# Nanobody replacements against a DUF6275 family protein

Target, a DUF6275 family protein from Limosilactobacillus oris: MTTEQFIKLAKEKVKDYTYQEVLCKDESYSDHFSTFVVWQVKVLQNYKALLATSINGDQHYYEATYNGDKNQLYLDVYNKEDNKNFGVKKHDDQKYTVQVIKNIPNSFLNIEMYDSKILFSTAAEKIGWRTHFTQAELDRLKQRDDIAIDWSKAIIEPVEDD

Starting nanobody, numbered sequentially along its chain: QVQLVESGGGVVQAGGSLRLSCAASGSGFRILSMAWYRQAPGNVRRLVAAITSGGGRTNYEDSVRGRFTISRDNAENTVSLQMNSLKPEDTAIYYCNVFYYDSYTKRYQTSWGQGTQVTVSS

Structure prediction before any mutation:
Amino acid sequence: MTTEQFIKLAKEKVKDYTYQEVLCKDESYSDHFSTFVVWQVKVLQNYKALLATSINGDQHYYEATYNGDKNQLYLDVYNKEDNKNFGVKKHDDQKYTVQVIKNIPNSFLNIEMYDSKILFSTAAEKIGWRTHFTQAELDRLKQRDDIAIDWSKAIIEPVEDD
Amino acid sequence: QVQLVESGGGVVQAGGSLRLSCAASGSGFRILSMAWYRQAPGNVRRLVAAITSGGGRTNYEDSVRGRFTISRDNAENTVSLQMNSLKPEDTAIYYCNVFYYDSYTKRYQTSWGQGTQVTVSS
């Protein structure tokens, strides 16, 4: 059984089911729809695919499974039972710069991406160096013993992430 | 406790070149970065170029990129600004700035030079 042979067989079984059970043997529709693969997978000699048709109002999904050990094809027919939506909140990814002395553009904290080394320069980001930090990153930086910044006096301002 | 002495300003024709120099002196400090700023009449003082204490990293204002070069001599605690292809818009008072760690106060601090006039005539 090849992948092409499996897909051909799966589509034939979906078409047969659709003709019999969805179209109620009405041949006026038999050539006016397509069957397509939503996804497929192969592991060794076993195959699985999810299929659907182009028929308006047909809410079926078809899961074809070929068991290569048994030489059997299974077709599971699914109907949609419900549709619900849920709002998902995005993480706050607001970033900030840290300026040690107000109005001194060369006093911004720069952190090396890999070794976390420190230098002070402008807020312009360069390859390998960061000047834009999330609140979580700022909280971690405040815990570092090697950063001798007075965090109560540092100027921390929001910046648009690039 | 850091004293800064600027030199090299003056009057030059458009398209000309100038080199500014700034020497830092004093004791009990560790330089973290050095910079040149400029202030045109009626405007605020703006960063022109900055260089890290090791001299390996530079930053430039967009309007001077490719025309100005900041460099540092670590042995002399001197920063220089080579200004090429000067334009009338570059006319300003140029200030040297040092951002440093003061070993006595254990605080980050900054010092400014007195300023040097650069005038670019048409």

All structures and binding effects described here are computed, not measured.

## The three CDR loops

What does Leu32Glu/Arg57Ser/Asn97Ile/Arg107Pro do to the starting nanobody?

Prediction: Affinity decreases sharply, and the variant cannot be placed reliably. Originally, Leu32 touches target Phe120, Arg57 reaches target Leu119 and Trp129, Asn97 hydrogen-bonds to target Asn106, and Arg107 lies near target Lys153. No single replacement can be blamed. The starting design remains the template, the best so far, on which each variant is built.

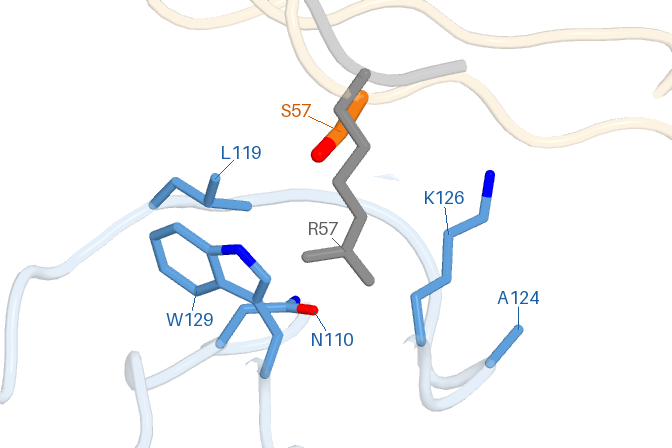
Arg57Ser overlaid on the template's pose near target Leu119, Lys126 and Trp129, with the old side chain gray, the new one orange and target residues blue. The close-ups each come from a single predicted structure, whose polar contacts are dashed; some don't hold up in repeat predictions, and the text doesn't count them.

How does Phe99Ser in CDR3 fare?

Prediction: It binds worse, with an uncertain pose. Phe99 nestles against target Val100, Ile101, Ser107 and Phe120. Small, polar serine probably leaves this mostly hydrophobic patch uncovered.

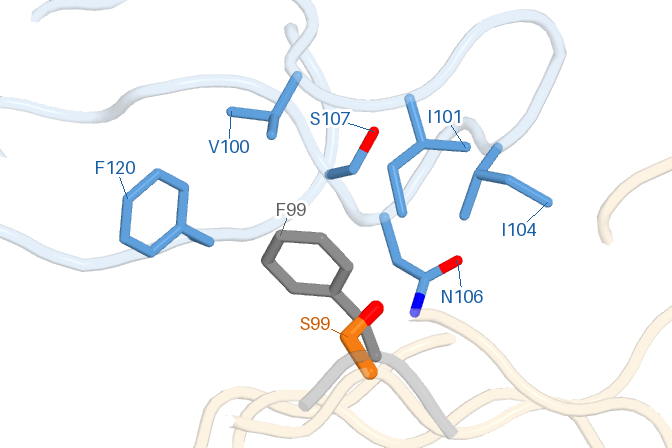
Phe99Ser overlaid on the template's pose near target Val100, Ile101 and Phe120.

What happens with Arg57Met in CDR2?

Prediction: Affinity increases. Arg57 hydrogen-bonds to target Asn110 and the Ala124 backbone, but brings its positive charge close to target Lys126. Methionine gives up those bonds while touching target Asn110, Leu119, Lys126 and Trp129. Removing the repulsion while keeping a long, flexible chain likely explains the gain. This variant becomes the template.

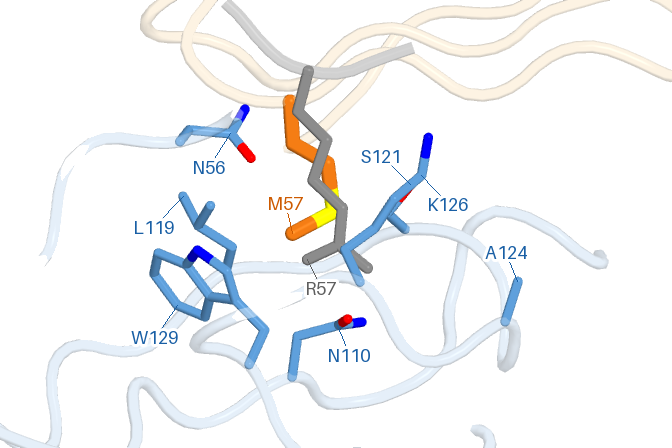
Arg57Met with target Asn110, Leu119, Lys126 and Trp129.

And Phe99Tyr in CDR3?

Prediction: The variant binds much worse, and no dependable pose emerges. Tyrosine adds only a hydroxyl to the ring that meets target Val100, Ile101 and Phe120. The patch may lack room or a hydrogen-bond partner for it.

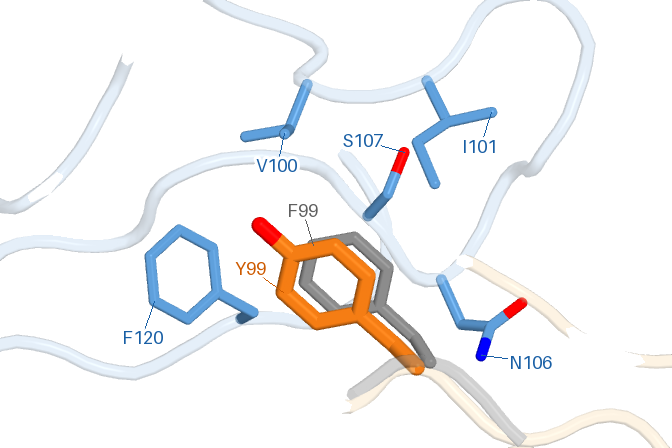
Phe99Tyr overlaid on the template's pose near target Val100, Ser107 and Phe120.

What is the effect of Asn59Ile in CDR2?

Prediction: Affinity decreases greatly, leaving the binding mode unresolved. Asn59 hydrogen-bonds to target Ser121 and Thr122. Isoleucine's side chain cannot, so these polar residues probably lose their partner.

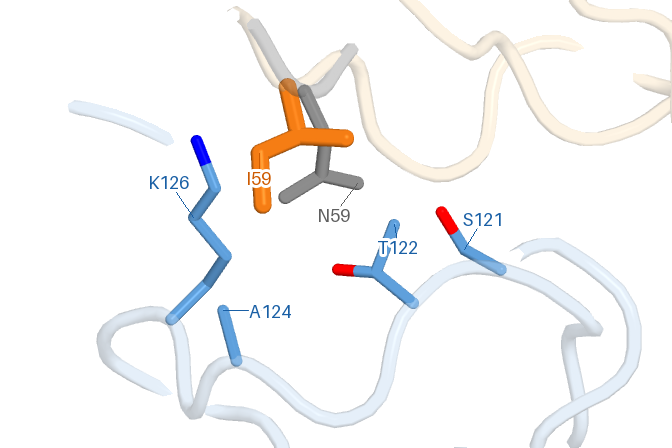
Asn59Ile overlaid on the template's pose near target Ser121 and Thr122.

## Around target Asn106 and Phe120

How does Leu32Ile in CDR1 compare with the template?

Prediction: It binds worse. Both side chains touch target Phe120, but the variant loses the Ser33 hydrogen bond to the backbone of target Asn106, along with the Ala35 contact and Asn97 bond to that residue. Isoleucine branches closer to the backbone and may nudge its neighbours out of line.

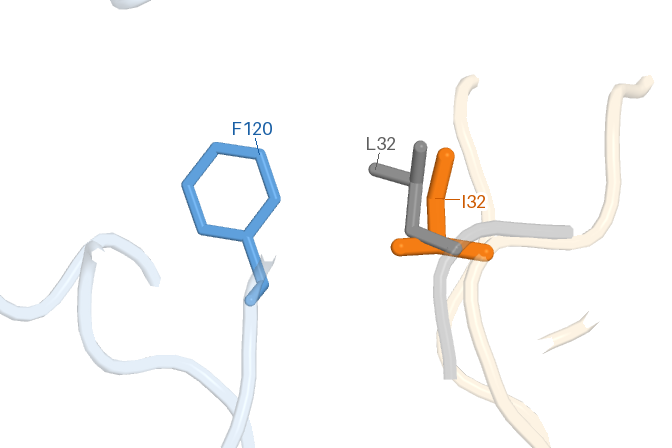
Leu32Ile beside target Phe120.

What follows from Asn97Glu in CDR3?

Prediction: Affinity decreases. Glutamate trades the hydrogen bond to target Asn106 for a salt bridge with target Lys25. The Ser33 bond to the backbone of Asn106 and the Ala35 contact disappear too. The new charge pair apparently cannot make up for the disturbed network.

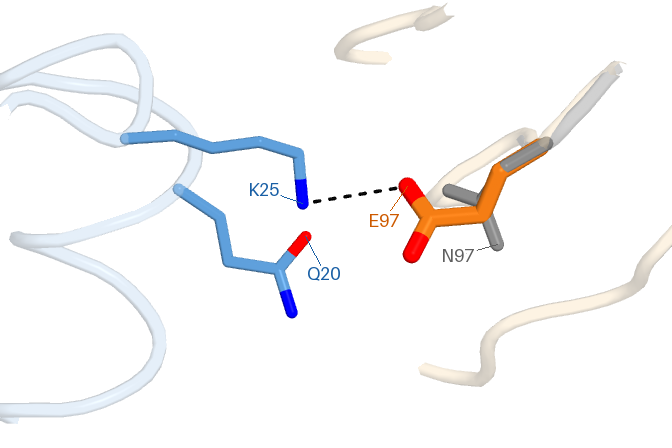
Asn97Glu near target Gln20 and Lys25, with the earlier binder overlaid on the variant's pose.

What about Asn97Thr/Arg107Asp/Tyr108Val/Thr110Met, all in CDR3?

Prediction: This variant binds far worse and has no reliable placement. In the template, Asn97 bonds to target Asn106, Tyr108 covers target Val100, Phe120, Ala148 and Ile149, and Thr110 meets target Ile101 and Ile104. Aspartate at 107 might suit nearby target Lys153, but shrinking Tyr108 or altering the others could outweigh that. Their effects cannot be separated.

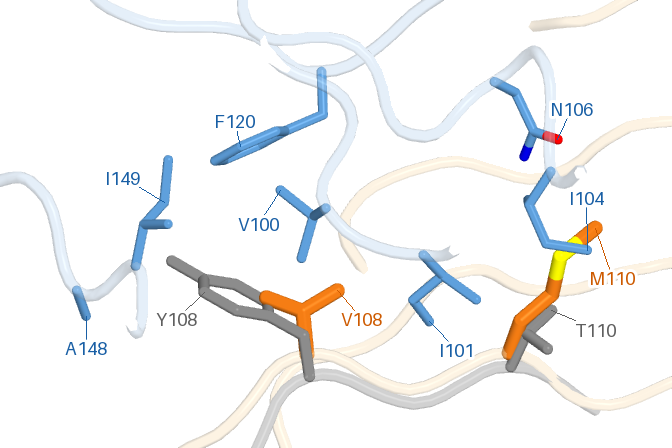
Tyr108Val/Thr110Met overlaid on the template's pose near target Val100, Ile101, Ile104 and Phe120.

What does Ser33Asn in CDR1 do?

Prediction: The nanobody binds better. Like serine, asparagine hydrogen-bonds to the side chain and backbone of target Asn106. It also rests against that residue and bonds to the backbone of target Phe120, so its longer amide plausibly ties the two segments together. Elsewhere, Tyr101 gains contact with target Ala148, while Ala35 leaves target Asn106. Asn33 joins the template.

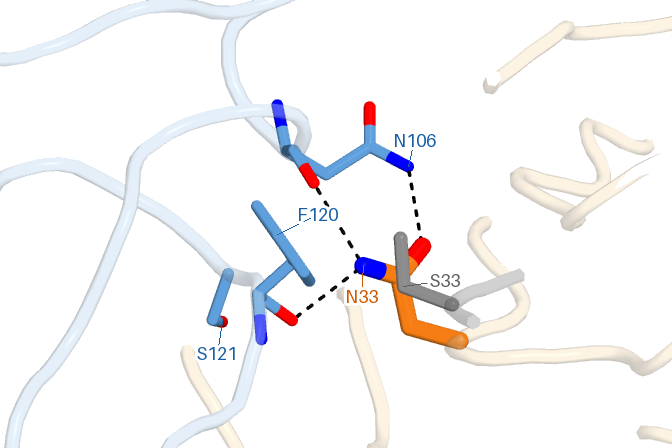
Ser33Asn with target Asn106, Phe120 and Ser121.

## Along the target strand from Leu119 to Ser121

How does Thr52Phe in CDR2 fare?

Prediction: Affinity decreases steeply. Both threonine and phenylalanine touch target Leu119, so the contacts do not explain the drop. The ring may simply be too bulky here.

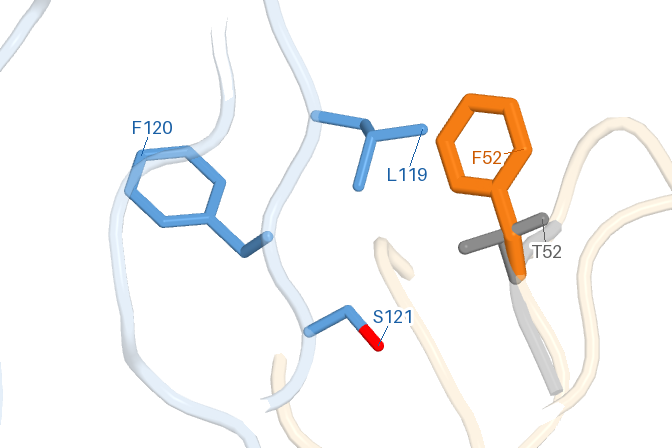
Thr52Phe near target Leu119, Phe120 and Ser121.

What comes of Leu32Phe/Asn33Gly/Thr52Gly/Asn59Leu, across CDR1 and CDR2?

Prediction: The combination binds much worse, and its pose is in doubt. It removes the side chains that bond to target Asn106 and Phe120 (Asn33) and to target Ser121 and Thr122 (Asn59). It also strips the threonine from target Leu119 and enlarges the residue beside target Phe120. Any of these could contribute.

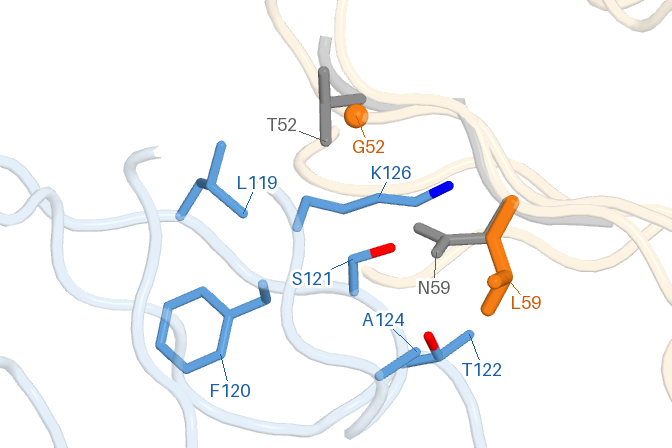
Asn59Leu/Thr52Gly overlaid on the template's pose near target Leu119, Ser121 and Thr122.

## CDR3 and the tip of CDR2

What happens with Tyr101Ile in CDR3?

Prediction: There is a large decrease in affinity. Tyrosine touches target Ala148, whereas isoleucine makes no lasting contact. The nanobody shifts: Asn33 leaves target Asn106, Asn33 and Ala50 meet target Leu119, and Met57 reaches target Glu112. The aromatic ring may help hold the binder's orientation.

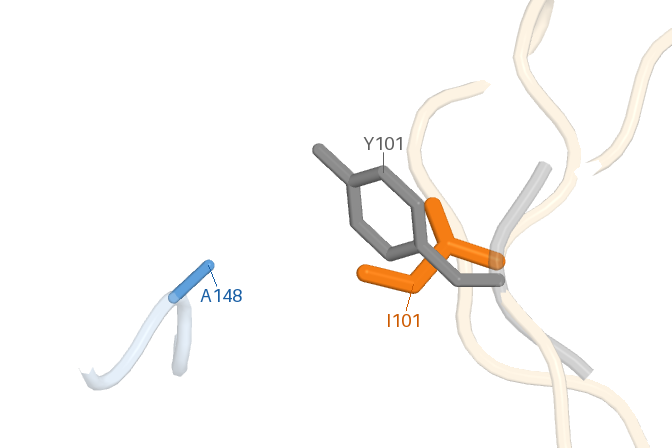
Tyr101Ile near target Ala148.

And Gly55Val/Asp102Asn/Gln109Glu/Thr110Ile, in CDR2 and CDR3?

Prediction: Affinity increases. Val55 grazes target Leu119 and Trp129, where glycine made no lasting contact. Position 102 stays clear of the target, and Glu109 brushes target Ile101 as glutamine did. Ile110 keeps threonine's contacts with target Ile101 and Ile104, now with a wholly nonpolar side chain. Tyr108 also gains a hydrogen bond to the backbone of target Ala148. Better hydrophobic matching may help, though no replacement is isolated. All four enter the template.

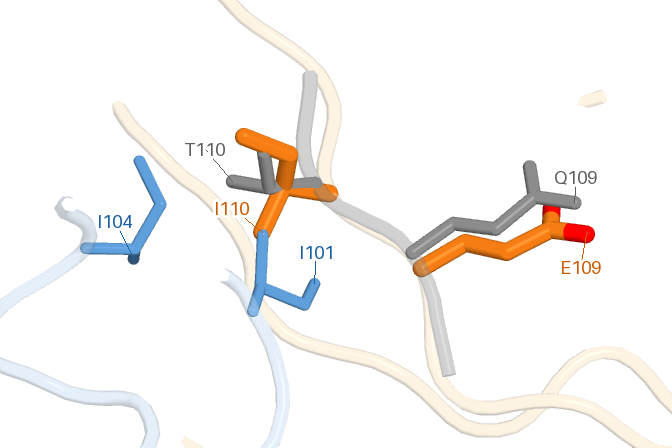
Thr110Ile/Gln109Glu beside target Ile101 and Ile104.

What is the effect of Tyr100Phe in CDR3?

Prediction: Affinity is essentially unchanged. Neither ring makes steady contact with the target, so the hydroxyl probably matters little. The template keeps tyrosine.

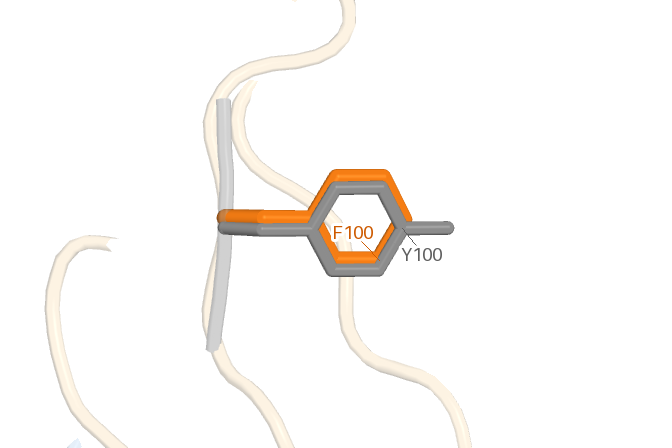
Tyr100Phe, with no target residue close enough to be drawn.

## Side chains facing target Asn106, Phe120 and Trp129

How does Asn33Asp in CDR1 compare?

Prediction: It binds far worse. Aspartate still touches and hydrogen-bonds to target Asn106, but loses the bonds to the backbones of target Asn106 and Phe120. The links from Tyr101 and Tyr108 to target Ala148 also vanish. Unlike serine or asparagine, charged aspartate cannot donate a side-chain hydrogen bond, which this site seems to need.

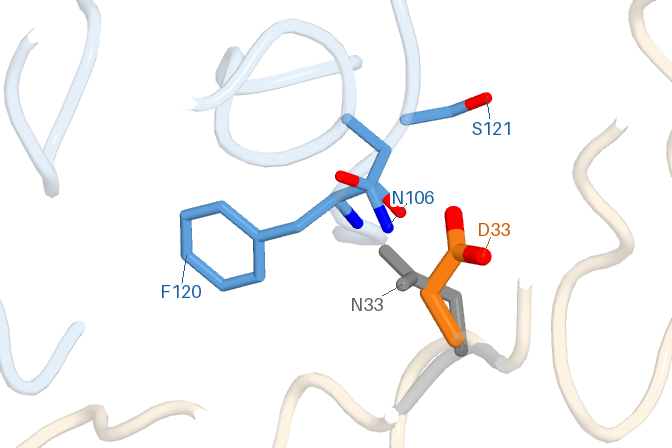
Asn33Asp with target Asn106, Phe120 and Ser121.

What does Phe99Arg in CDR3 do?

Prediction: Affinity decreases heavily, with no trustworthy pose. Arginine would bring a charge to the patch where phenylalanine meets target Val100, Ile101 and Phe120. Together with serine and tyrosine, it suggests that this site favors a nonpolar ring.

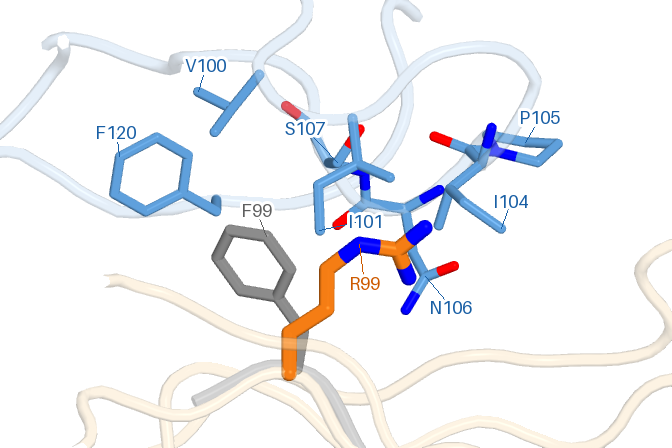
Phe99Arg overlaid on the template's pose near target Val100, Ile101 and Phe120.

What follows from Met57Leu in CDR2?

Prediction: The variant binds much worse. Leucine keeps contact with target Leu119 and Lys126 but no longer reaches target Trp129, which both arginine and methionine touch. Length and flexibility seem to matter as well as neutrality.

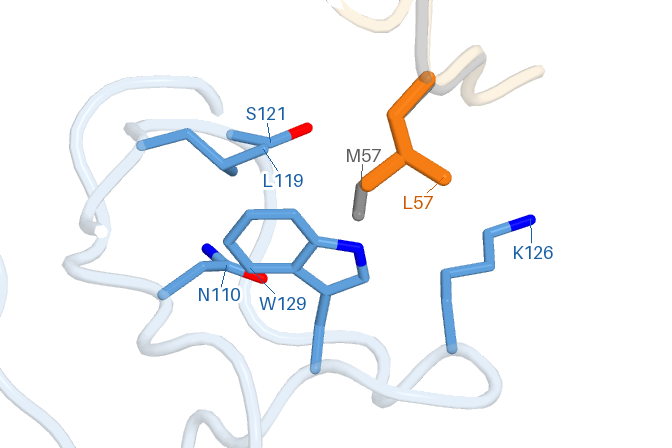
Met57Leu with target Leu119, Lys126 and Trp129.

## The overall interface

The best design carries Ser33Asn/Gly55Val/Arg57Met/Asp102Asn/Gln109Glu/Thr110Ile. It is predicted to bind far better than the starting nanobody, with a confidently modelled interface.

Final sequence: QVQLVESGGGVVQAGGSLRLSCAASGSGFRILNMAWYRQAPGNVRRLVAAITSGVGMTNYEDSVRGRFTISRDNAENTVSLQMNSLKPEDTAIYYCNVFYYNSYTKRYEISWGQGTQVTVSS

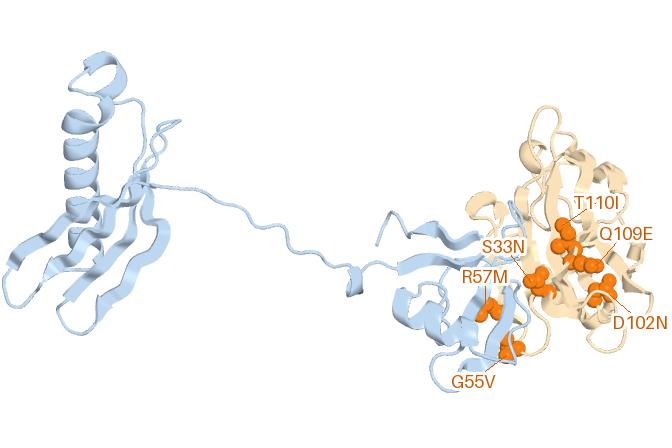
The final complex, with the target pale blue, the binder pale orange and side chains that differ from the start as orange spheres.

The predictions favor hydrophobic cover for target Val100, Ile101, Ile104 and Phe120. Phe99 is central, flanked by Leu32, Tyr108 and Ile110, although the evidence at 108 and 110 comes from combined replacements. Tyr101 extends the interface to target Ala148, and framework Tyr37 and Leu47 rest against target Pro105.

At the polar sites they favor neutral amides: Asn33 and Asn97 at target Asn106, and Asn59 at target Ser121 and Thr122. Beside target Leu119, Lys126 and Trp129, they prefer a modest Thr52 and a long, uncharged Met57.

The changes to avoid, by these predictions, are polar groups at 99, acids at 33 or 97, isoleucine at 32, 59 or 101, a bulky ring at 52, and a shorter or positively charged side chain at 57.